Reading a nanobody interface on a DUF3263 protein

The surface we are looking at has two parts: an extended N-terminal segment carrying a tryptophan, and a neighbouring helical patch where hydrophobic side chains lie among arginines and glutamates. It belongs to our target, a DUF3263 domain-containing protein from Actinomycetes, and the binder covering it is a nanobody. Every structure and outcome I describe is computed, and none has been measured.

Here is the target: MTWLNPISIERLIDFAAAHPGPVVGAVDEAVRKDFGISPARYLQLLNRAIETPEALEHDPQTTYRLRRINEQRARTREARLGHL

And here is the starting nanobody: ELQLVESGGGLVQAGGSLTVSCAASGFYFELYLMGWSRQAPGKERELVAGISVNGKTKYADTVKGRFTISRDNAKNTLYLQMNSLKPEDTAMYYCARPKGPGGSGTGTPDYWGQGTQVTVSG

Co-folded model of the target and the binder:
Amino acid sequence: MTWLNPISIERLIDFAAAHPGPVVGAVDEAVRKDFGISPARYLQLLNRAIETPEALEHDPQTTYRLRRINEQRARTREARLGHL
Amino acid sequence: ELQLVESGGGLVQAGGSLTVSCAASGFYFELYLMGWSRQAPGKERELVAGISVNGKTKYADTVKGRFTISRDNAKNTLYLQMNSLKPEDTAMYYCARPKGPGGSGTGTPDYWGQGTQVTVSG
């Protein structure tokens, strides 16, 4: 049995590398078309994928960039809650 | 540590039904295409069912219409419902994480469980 272009860690990282901005408008439509899932599900999977060794082996630059963005979002959320 | 643990095998009469399960741990289960393979005595291991990250399913021709693969990502569990069982379905059944270019599932799986024996008599 053979799969035509299944969702994978590598595809998630490659899509994120090609679309570095927010998942809105044309990017939202591209996620639905390319992966057959909602943008929210895509982001959930991507946030897991960037923590894998496969992501680092595949595209370390994009993987580290995305990890830094998530770390900044966590710091901003903590600052708004007064945890400095 | 990565683990795949199959269960639910046993002895069943021809025409009967059985469900086997696979508990996965040590990796983000939801990110991977998963499959069931089987190996009968003296035969090569064959992939009989697969399920993608977004829930699309594929089957070997020998089991189409009789077997149903499913996954529960919240429980990290893979299932194979086997109906209308035949003596030819007698095999050790393995939970597998197939590999291939870009996670295509076309290559040899890189992880297997210990297997669960299914024996169909009659």

Numbering runs sequentially along each chain and follows no antibody scheme. All changes are in the binder, and each variant is compared with the best design so far, which I call the parent.

We begin in CDR3 with Lys99Arg/Gly100Leu, where neither original residue keeps a steady contact with the target. The way I see it, the prediction is a gain for binding, and this variant becomes the parent. Arg99 still has no regular partner, but Leu100 rests against target Trp3. Covering that indole ring with a hydrophobic side chain is the likely benefit, though the changes arrive together and I cannot divide the credit.

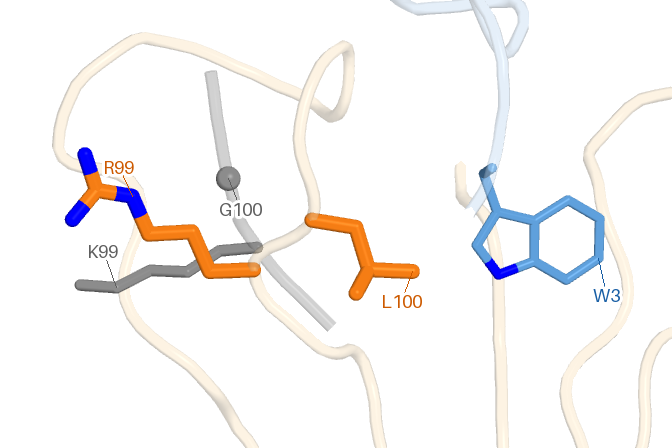
Lys99Arg/Gly100Leu beside target Trp3, with old side chains in gray, new ones in orange and target residues in blue. These views use one predicted model apiece and draw its polar contacts as dashes; the discussion ignores those that don't recur across predictions.

Leu33Arg replaces a CDR1 leucine that also lies against target Trp3. In summary, it is a large predicted setback, and the parent stays. The nanobody no longer settles into a credible bound position. I suspect that a long, charged side chain is hard to accommodate in the nonpolar space beside the ring.

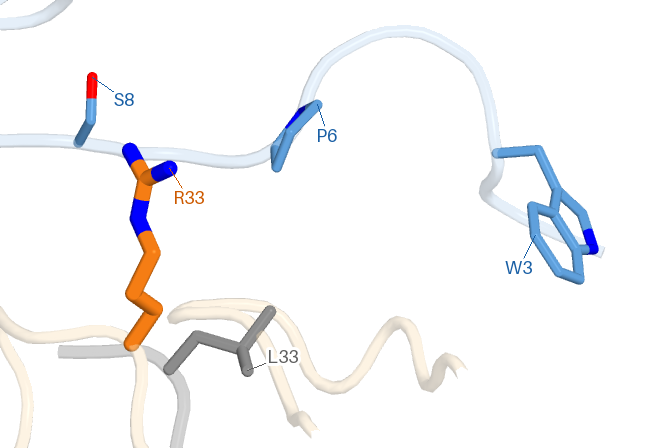
Leu33Arg with target Trp3, Pro6 and Ser8.

Now take Leu100Gly/Gly102Ser in CDR3, where Leu100 covers target Trp3 and the Gly102 backbone hydrogen-bonds to target Ser8. In this mutant, modelled binding is diminished, so we keep the parent. Gly100 has no lasting contact, and Ser102 only grazes target Pro6. That fits a useful role for the leucine, although losing the hydrogen bond could also contribute.

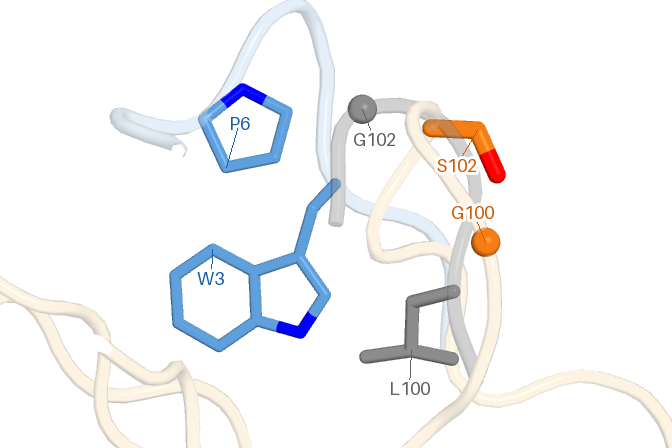
Leu100Gly/Gly102Ser with target Trp3 and Pro6.

Over in CDR2, Lys56Ile replaces a lysine that just brushes target Trp3. For this variant, computed binding improves, and we carry it forward. Ile56 makes real contact with the tryptophan, presumably because a compact hydrocarbon offers the ring a better surface than a flexible, charged chain does.

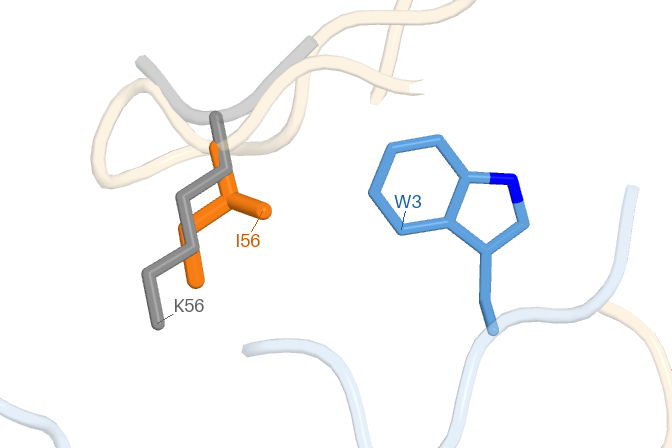
Lys56Ile with target Trp3.

Ile56Leu exchanges that isoleucine, now seated on target Trp3, for its isomer. In our calculations, it is predicted to weaken binding greatly, so Ile56 stays. Leucine hardly reaches the ring. Since the two have the same size and similar hydrophobicity, I infer that shape matters here: branching close to the backbone seems to put carbon where the tryptophan can meet it.

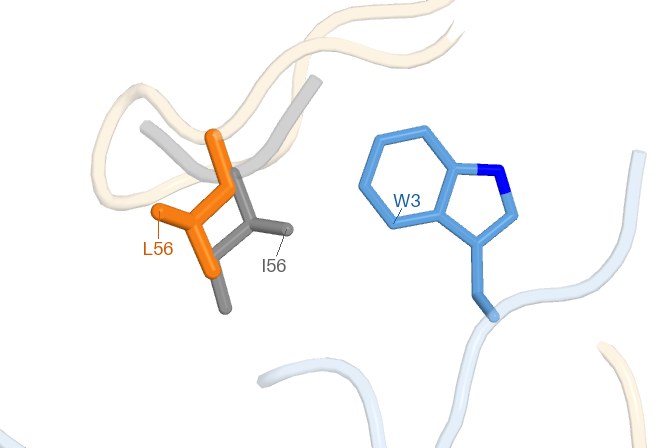
Ile56Leu with target Trp3.

Leu31Val/Ser52Ile involves both parts of the site. Leu31 in CDR1 nestles among target Ile9, Leu45, Arg48 and Ala49, while Ser52 in CDR2 adjoins target Trp3. Should this pair be adopted, the target is expected to be held far more weakly, so we leave it. No reliable complex emerges. Valine may underfill the helical patch, or isoleucine may crowd the tryptophan, or both.

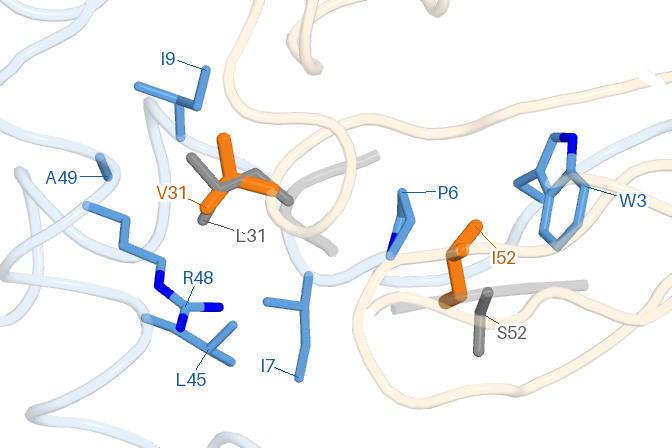
Leu31Val/Ser52Ile with target Trp3, Ile9, Leu45, Arg48 and their neighbours.

Consider Glu30His/Ile56Tyr. Glu30 in CDR1 forms salt bridges with target Arg41 and Arg48 and leans on target Leu45, and Ile56 sits on target Trp3. As I read the prediction, this is a heavy loss for binding, and the parent stands. There is no trustworthy bound structure to inspect. Position 56 has already looked sensitive to shape, which makes the bulky tyrosine a suspect, but I cannot clear the histidine.

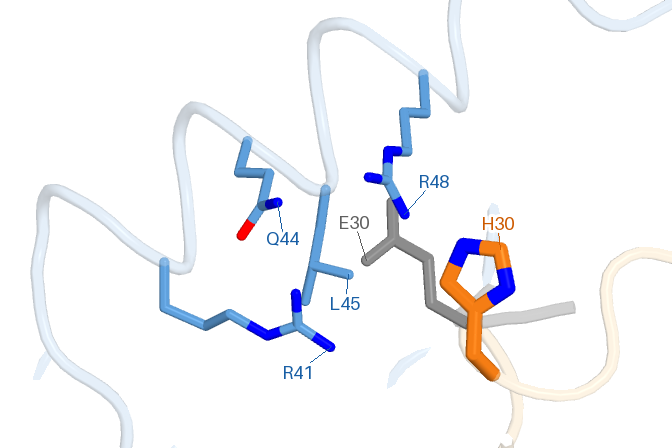
Glu30His with target Arg41, Gln44, Leu45 and Arg48.

Ile51Val trims a CDR2 residue at the very edge of target Trp3. The computed verdict is a neutral change, and we keep Ile51. Valine skims the ring just as lightly, which suggests that the missing methyl group does little at the interface.

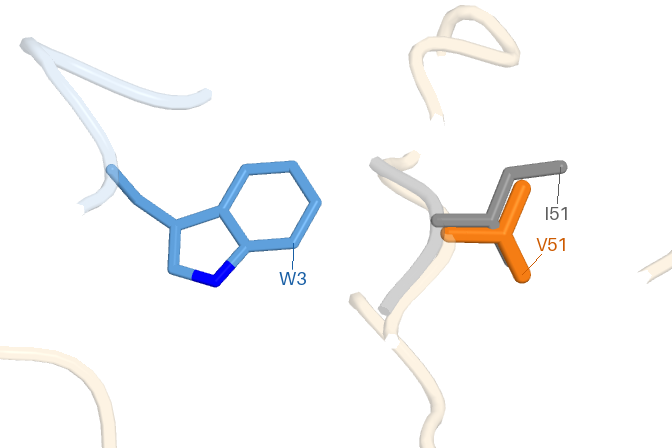
Ile51Val with target Trp3.

Next comes Lys58Ile/Pro98Ile. Lys58 in CDR2 lies along target Met1 and Trp3 and hydrogen-bonds to the backbone of target Thr2, whereas Pro98 in CDR3 has no consistent contact. This mutant shows enhanced binding in the model and becomes the parent. Ile58 spans target Met1, Thr2 and Trp3, and Ile98 joins the residues around the tryptophan.

Elsewhere, Leu33 reaches target Pro6, the Ile56 backbone hydrogen-bonds to target Trp3, and Arg99 forms a salt bridge with target Glu10, while Tyr28 leaves target Thr52. The pair seems to improve the fit around the N-terminal segment, though this comparison cannot say which change is responsible.

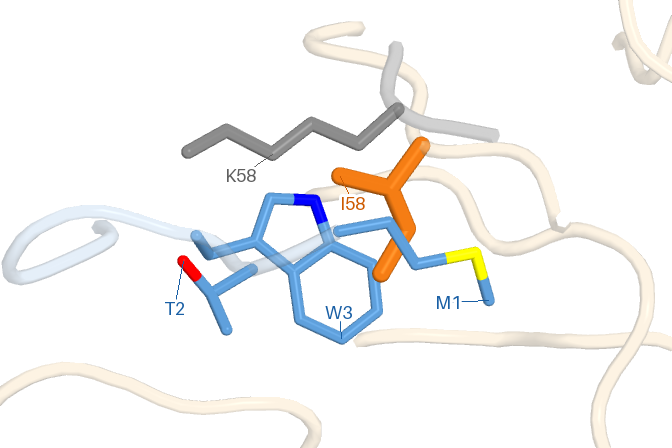
Lys58Ile with target Met1, Thr2 and Trp3.

In Val53Phe/Gly105Ser, the CDR2 valine starts out touching target Ile7 and Leu45, and the CDR3 glycine pairs backbone to backbone with target Trp3. Predicted binding deteriorates sharply, and the variant is set aside. Both new residues keep those contacts, Arg99 gains a salt bridge to target Glu57, and the Thr106 backbone bonds to target Trp3. But Ser52 and Ile56 lose their hold on that tryptophan, so the added bulk may be displacing CDR2.

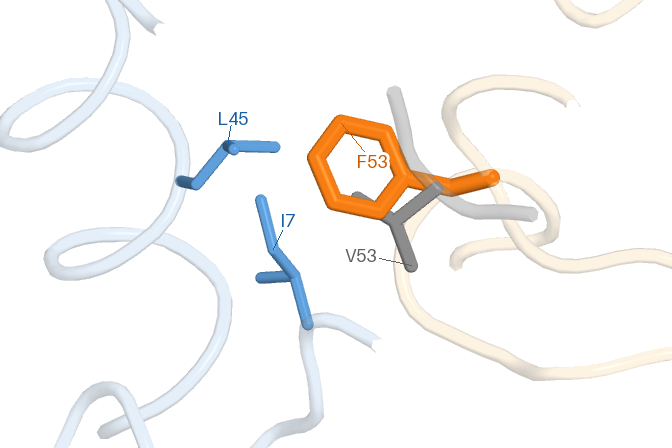
Val53Phe with target Ile7 and Leu45.

Tyr28Glu/Val53Asp changes the same valine, on target Ile7 and Leu45, along with a CDR1 tyrosine lying against target Arg48 and Glu51. Our calculations predict much weaker binding, so neither change is kept. Glu28 scarcely meets the arginine, and Asp53 retains only target Ile7. Thr106 gains a hydrogen bond, but Pro101 and Ser104 lose theirs. A carboxylate is probably a poor match for the hydrophobic patch, and removing the aromatic ring may add to the cost.

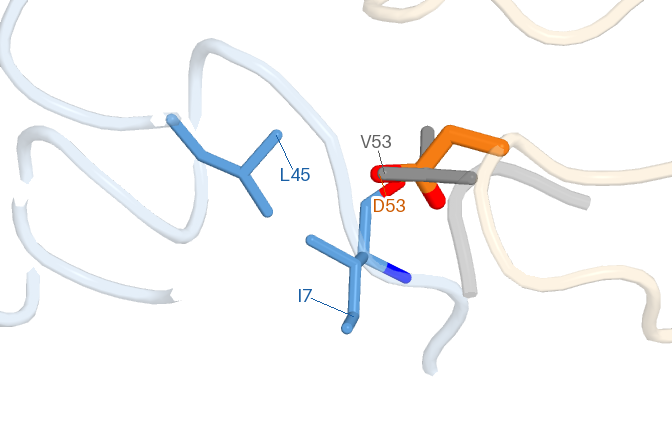
Val53Asp with target Ile7 and Leu45.

Tyr28Phe/Ser104Asn revisits the tyrosine on target Arg48 and Glu51, together with a CDR3 serine that touches target Leu4 and hydrogen-bonds to the backbone of target Asn5. Were we to adopt it, the target would be held about as tightly, according to the model, so the parent remains. Phe28 keeps only the arginine, Asn104 reproduces the serine's contacts, and Leu100 slips off target Trp3. Both replacements apparently preserve enough of the original chemistry.

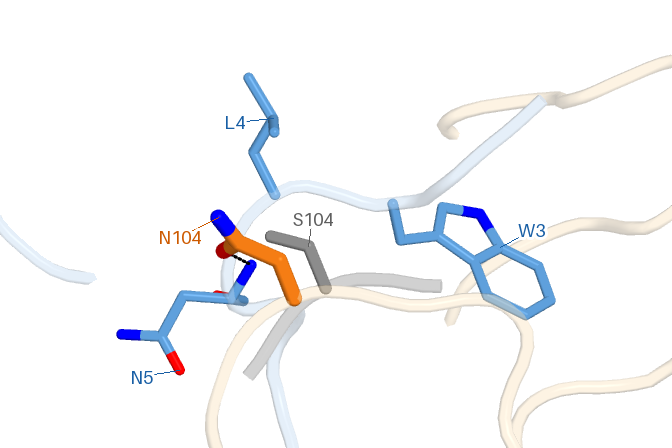
Ser104Asn with target Trp3, Leu4 and Asn5.

With Ile58Val/Thr106Val we are at the tip of the target, where both binder residues contact Met1 and Thr2, and Ile58 also meets Trp3. I read this one as a predicted loss for binding, and we pass over it. Val58 gives up target Thr2, and Val106 makes only glancing contacts. Glu30 and Ser52 lose contacts too. Shorter reach at 58 or the missing hydroxyl at 106 could be loosening the fit.

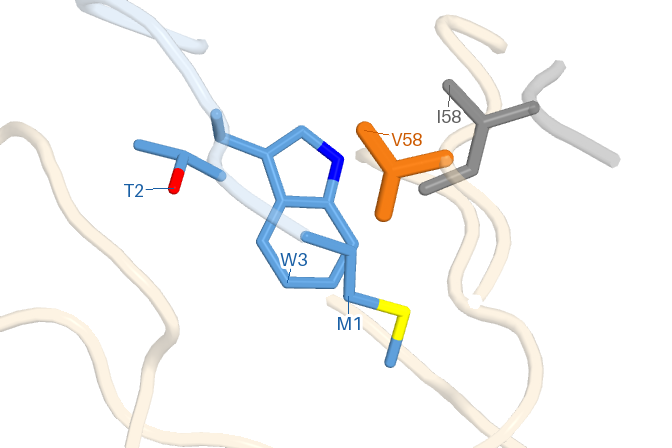
Ile58Val with target Met1, Thr2 and Trp3.

Ile56Ala/Ile58Tyr alters two CDR2 isoleucines, the first on target Trp3 and the second across target Met1 through Trp3. In short, the model reports a major setback, and both isoleucines stay. Tyr58 keeps the same partners, but Ala56 loses steady contact. Val53, Pro101 and Ser104 also shed interactions, although Thr106 gains one. Alanine looks too small to do the job at 56, but the tyrosine may share the blame.

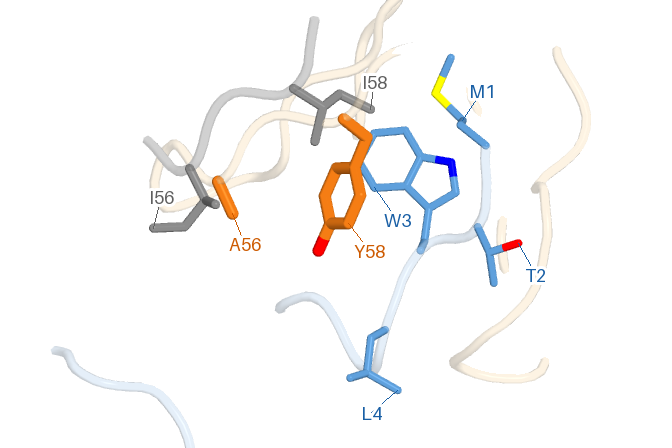
Ile56Ala/Ile58Tyr with target Met1, Thr2, Trp3 and Leu4.

Ile58Lys/Leu100Val puts lysine back at the position covering target Met1, Thr2 and Trp3, and shortens the leucine on target Trp3 and Pro6. In this mutant, predicted binding is preserved, and the parent is unchanged. Both new residues keep those partners, and Lys58 recovers its bond to the backbone of target Thr2. That may offset contacts lost at Ile56, Ile98 and Pro101. It also hints that the earlier gain owes more to Ile98 than to Ile58, though neither is changed alone.

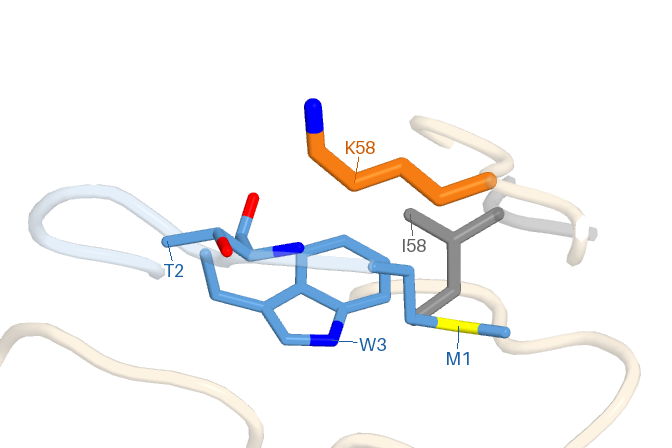
Ile58Lys with target Met1, Thr2 and Trp3.

Leu31Asp/Ile51Phe takes the leucine set among target Ile9, Leu45, Arg48 and Ala49, plus the isoleucine on the fringe of target Trp3. For this variant, expected binding deteriorates severely, and we drop it. The model finds no convincing way to place the nanobody. Burying a charge in the leucine's hydrophobic seat is a plausible cause, even with an arginine nearby, and phenylalanine might also strain CDR2.

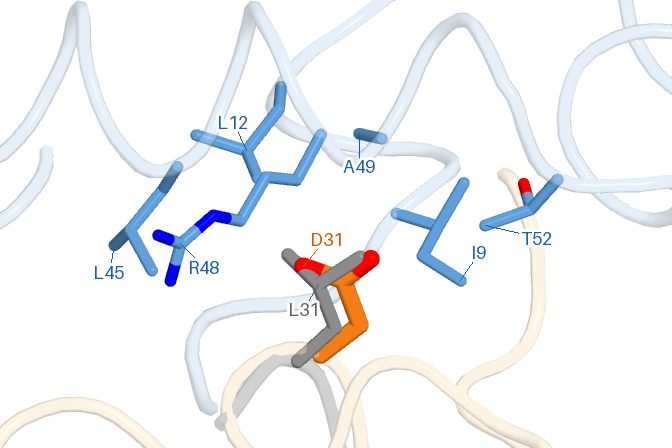
Leu31Asp, overlaid on the parent's pose, with target Ile9, Leu12, Leu45, Arg48, Ala49 and Thr52.

Leu31Ile/Ile51Leu swaps isomers at those same positions, one in the helical patch and one just grazing target Trp3. The calculations predict that it weakens binding, so the parent holds. Ile31 keeps target Ile9, Leu45 and Ala49 but loses Arg48, Leu51 remains peripheral, and contacts elsewhere shift in both directions. My inference is that leucine's shape suits the patch better, with the caveat that position 51 changes too.

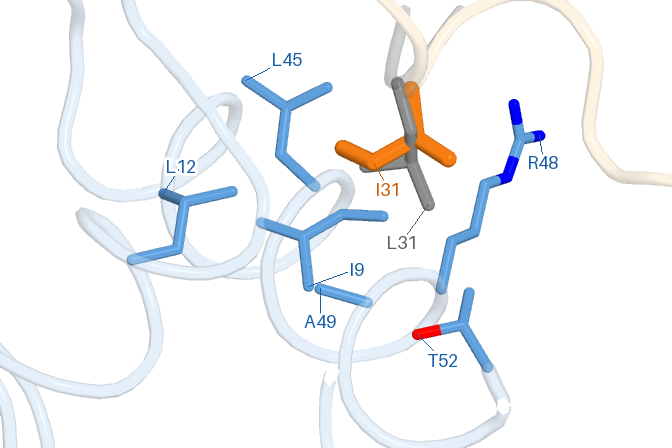
Leu31Ile with target Ile9, Leu12, Leu45, Arg48, Ala49 and Thr52.

Ile51Ala removes most of the side chain that faintly touches target Trp3. Should it be adopted, the target is predicted to be held about equally tightly, and we stay with the parent. Alanine makes the same marginal contact, while Leu100 comes off the ring. As with valine, side-chain bulk at 51 seems to contribute little.

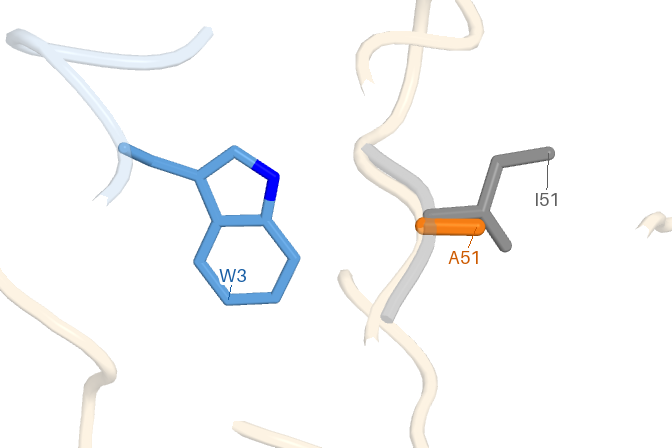
Ile51Ala with target Trp3.

Glu30Leu replaces the glutamate that pairs with target Arg41 and Arg48 and lies against target Leu45. To my eye, the prediction is a non-event for binding, and Glu30 is retained. Leu30 touches only the target leucine, and the salt bridges are gone. Perhaps they yield little once competition from water is considered, or hydrophobic contact makes up for them.

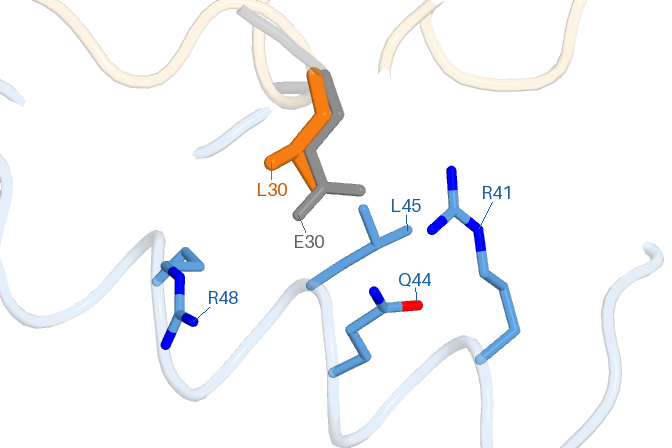
Glu30Leu with target Arg41, Gln44, Leu45 and Arg48.

The best design of the series therefore carries Lys56Ile/Lys58Ile/Pro98Ile/Lys99Arg/Gly100Leu. It ranks far above the start in predicted binding, and its interface is modelled with confidence.

Here is its sequence: ELQLVESGGGLVQAGGSLTVSCAASGFYFELYLMGWSRQAPGKERELVAGISVNGITIYADTVKGRFTISRDNAKNTLYLQMNSLKPEDTAMYYCARIRLPGGSGTGTPDYWGQGTQVTVSG

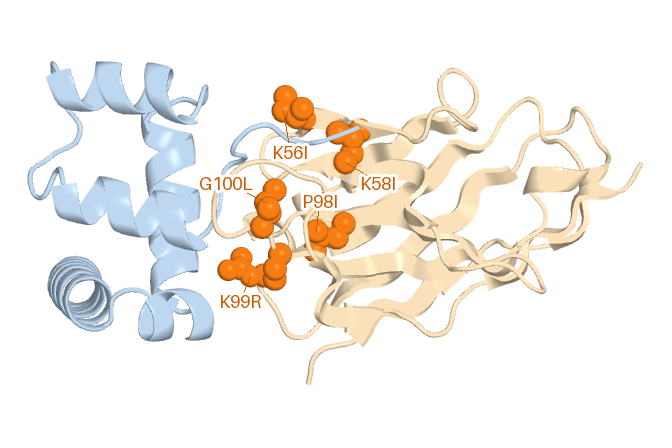
The whole final complex, with the target in pale blue, the binder in pale orange and the side chains that differ from the start as orange spheres.

So what does this target want from a binder? Above all, the predictions favor a close, largely hydrophobic enclosure for its Trp3, built from binder Leu33, Ser52, Ile56, Ile58, Ile98 and Leu100. The clearest preference is for isoleucine at 56, where even leucine falls well short. Lysine at 58 and valine at 100 are tolerated together. Alongside this enclosure, binder Gly103, Ser104 and Gly105 hydrogen-bond to the backbone of the target's N-terminal segment.

On the helical patch, the predictions favor leucine at binder position 31 and a small hydrophobic residue such as valine at 53, although that evidence comes from paired changes. Binder Arg97 and Arg99 meet target Glu54 and Glu10, but the value of those salt bridges is never isolated, and the ones from binder Glu30 appear replaceable. There is also latitude for smaller side chains at 51 and for phenylalanine at 28. What the predictions advise against is arginine at 33, reshaping Ile56 and, more tentatively, acidic residues at 31 or 53 and extra bulk at 52 or 53.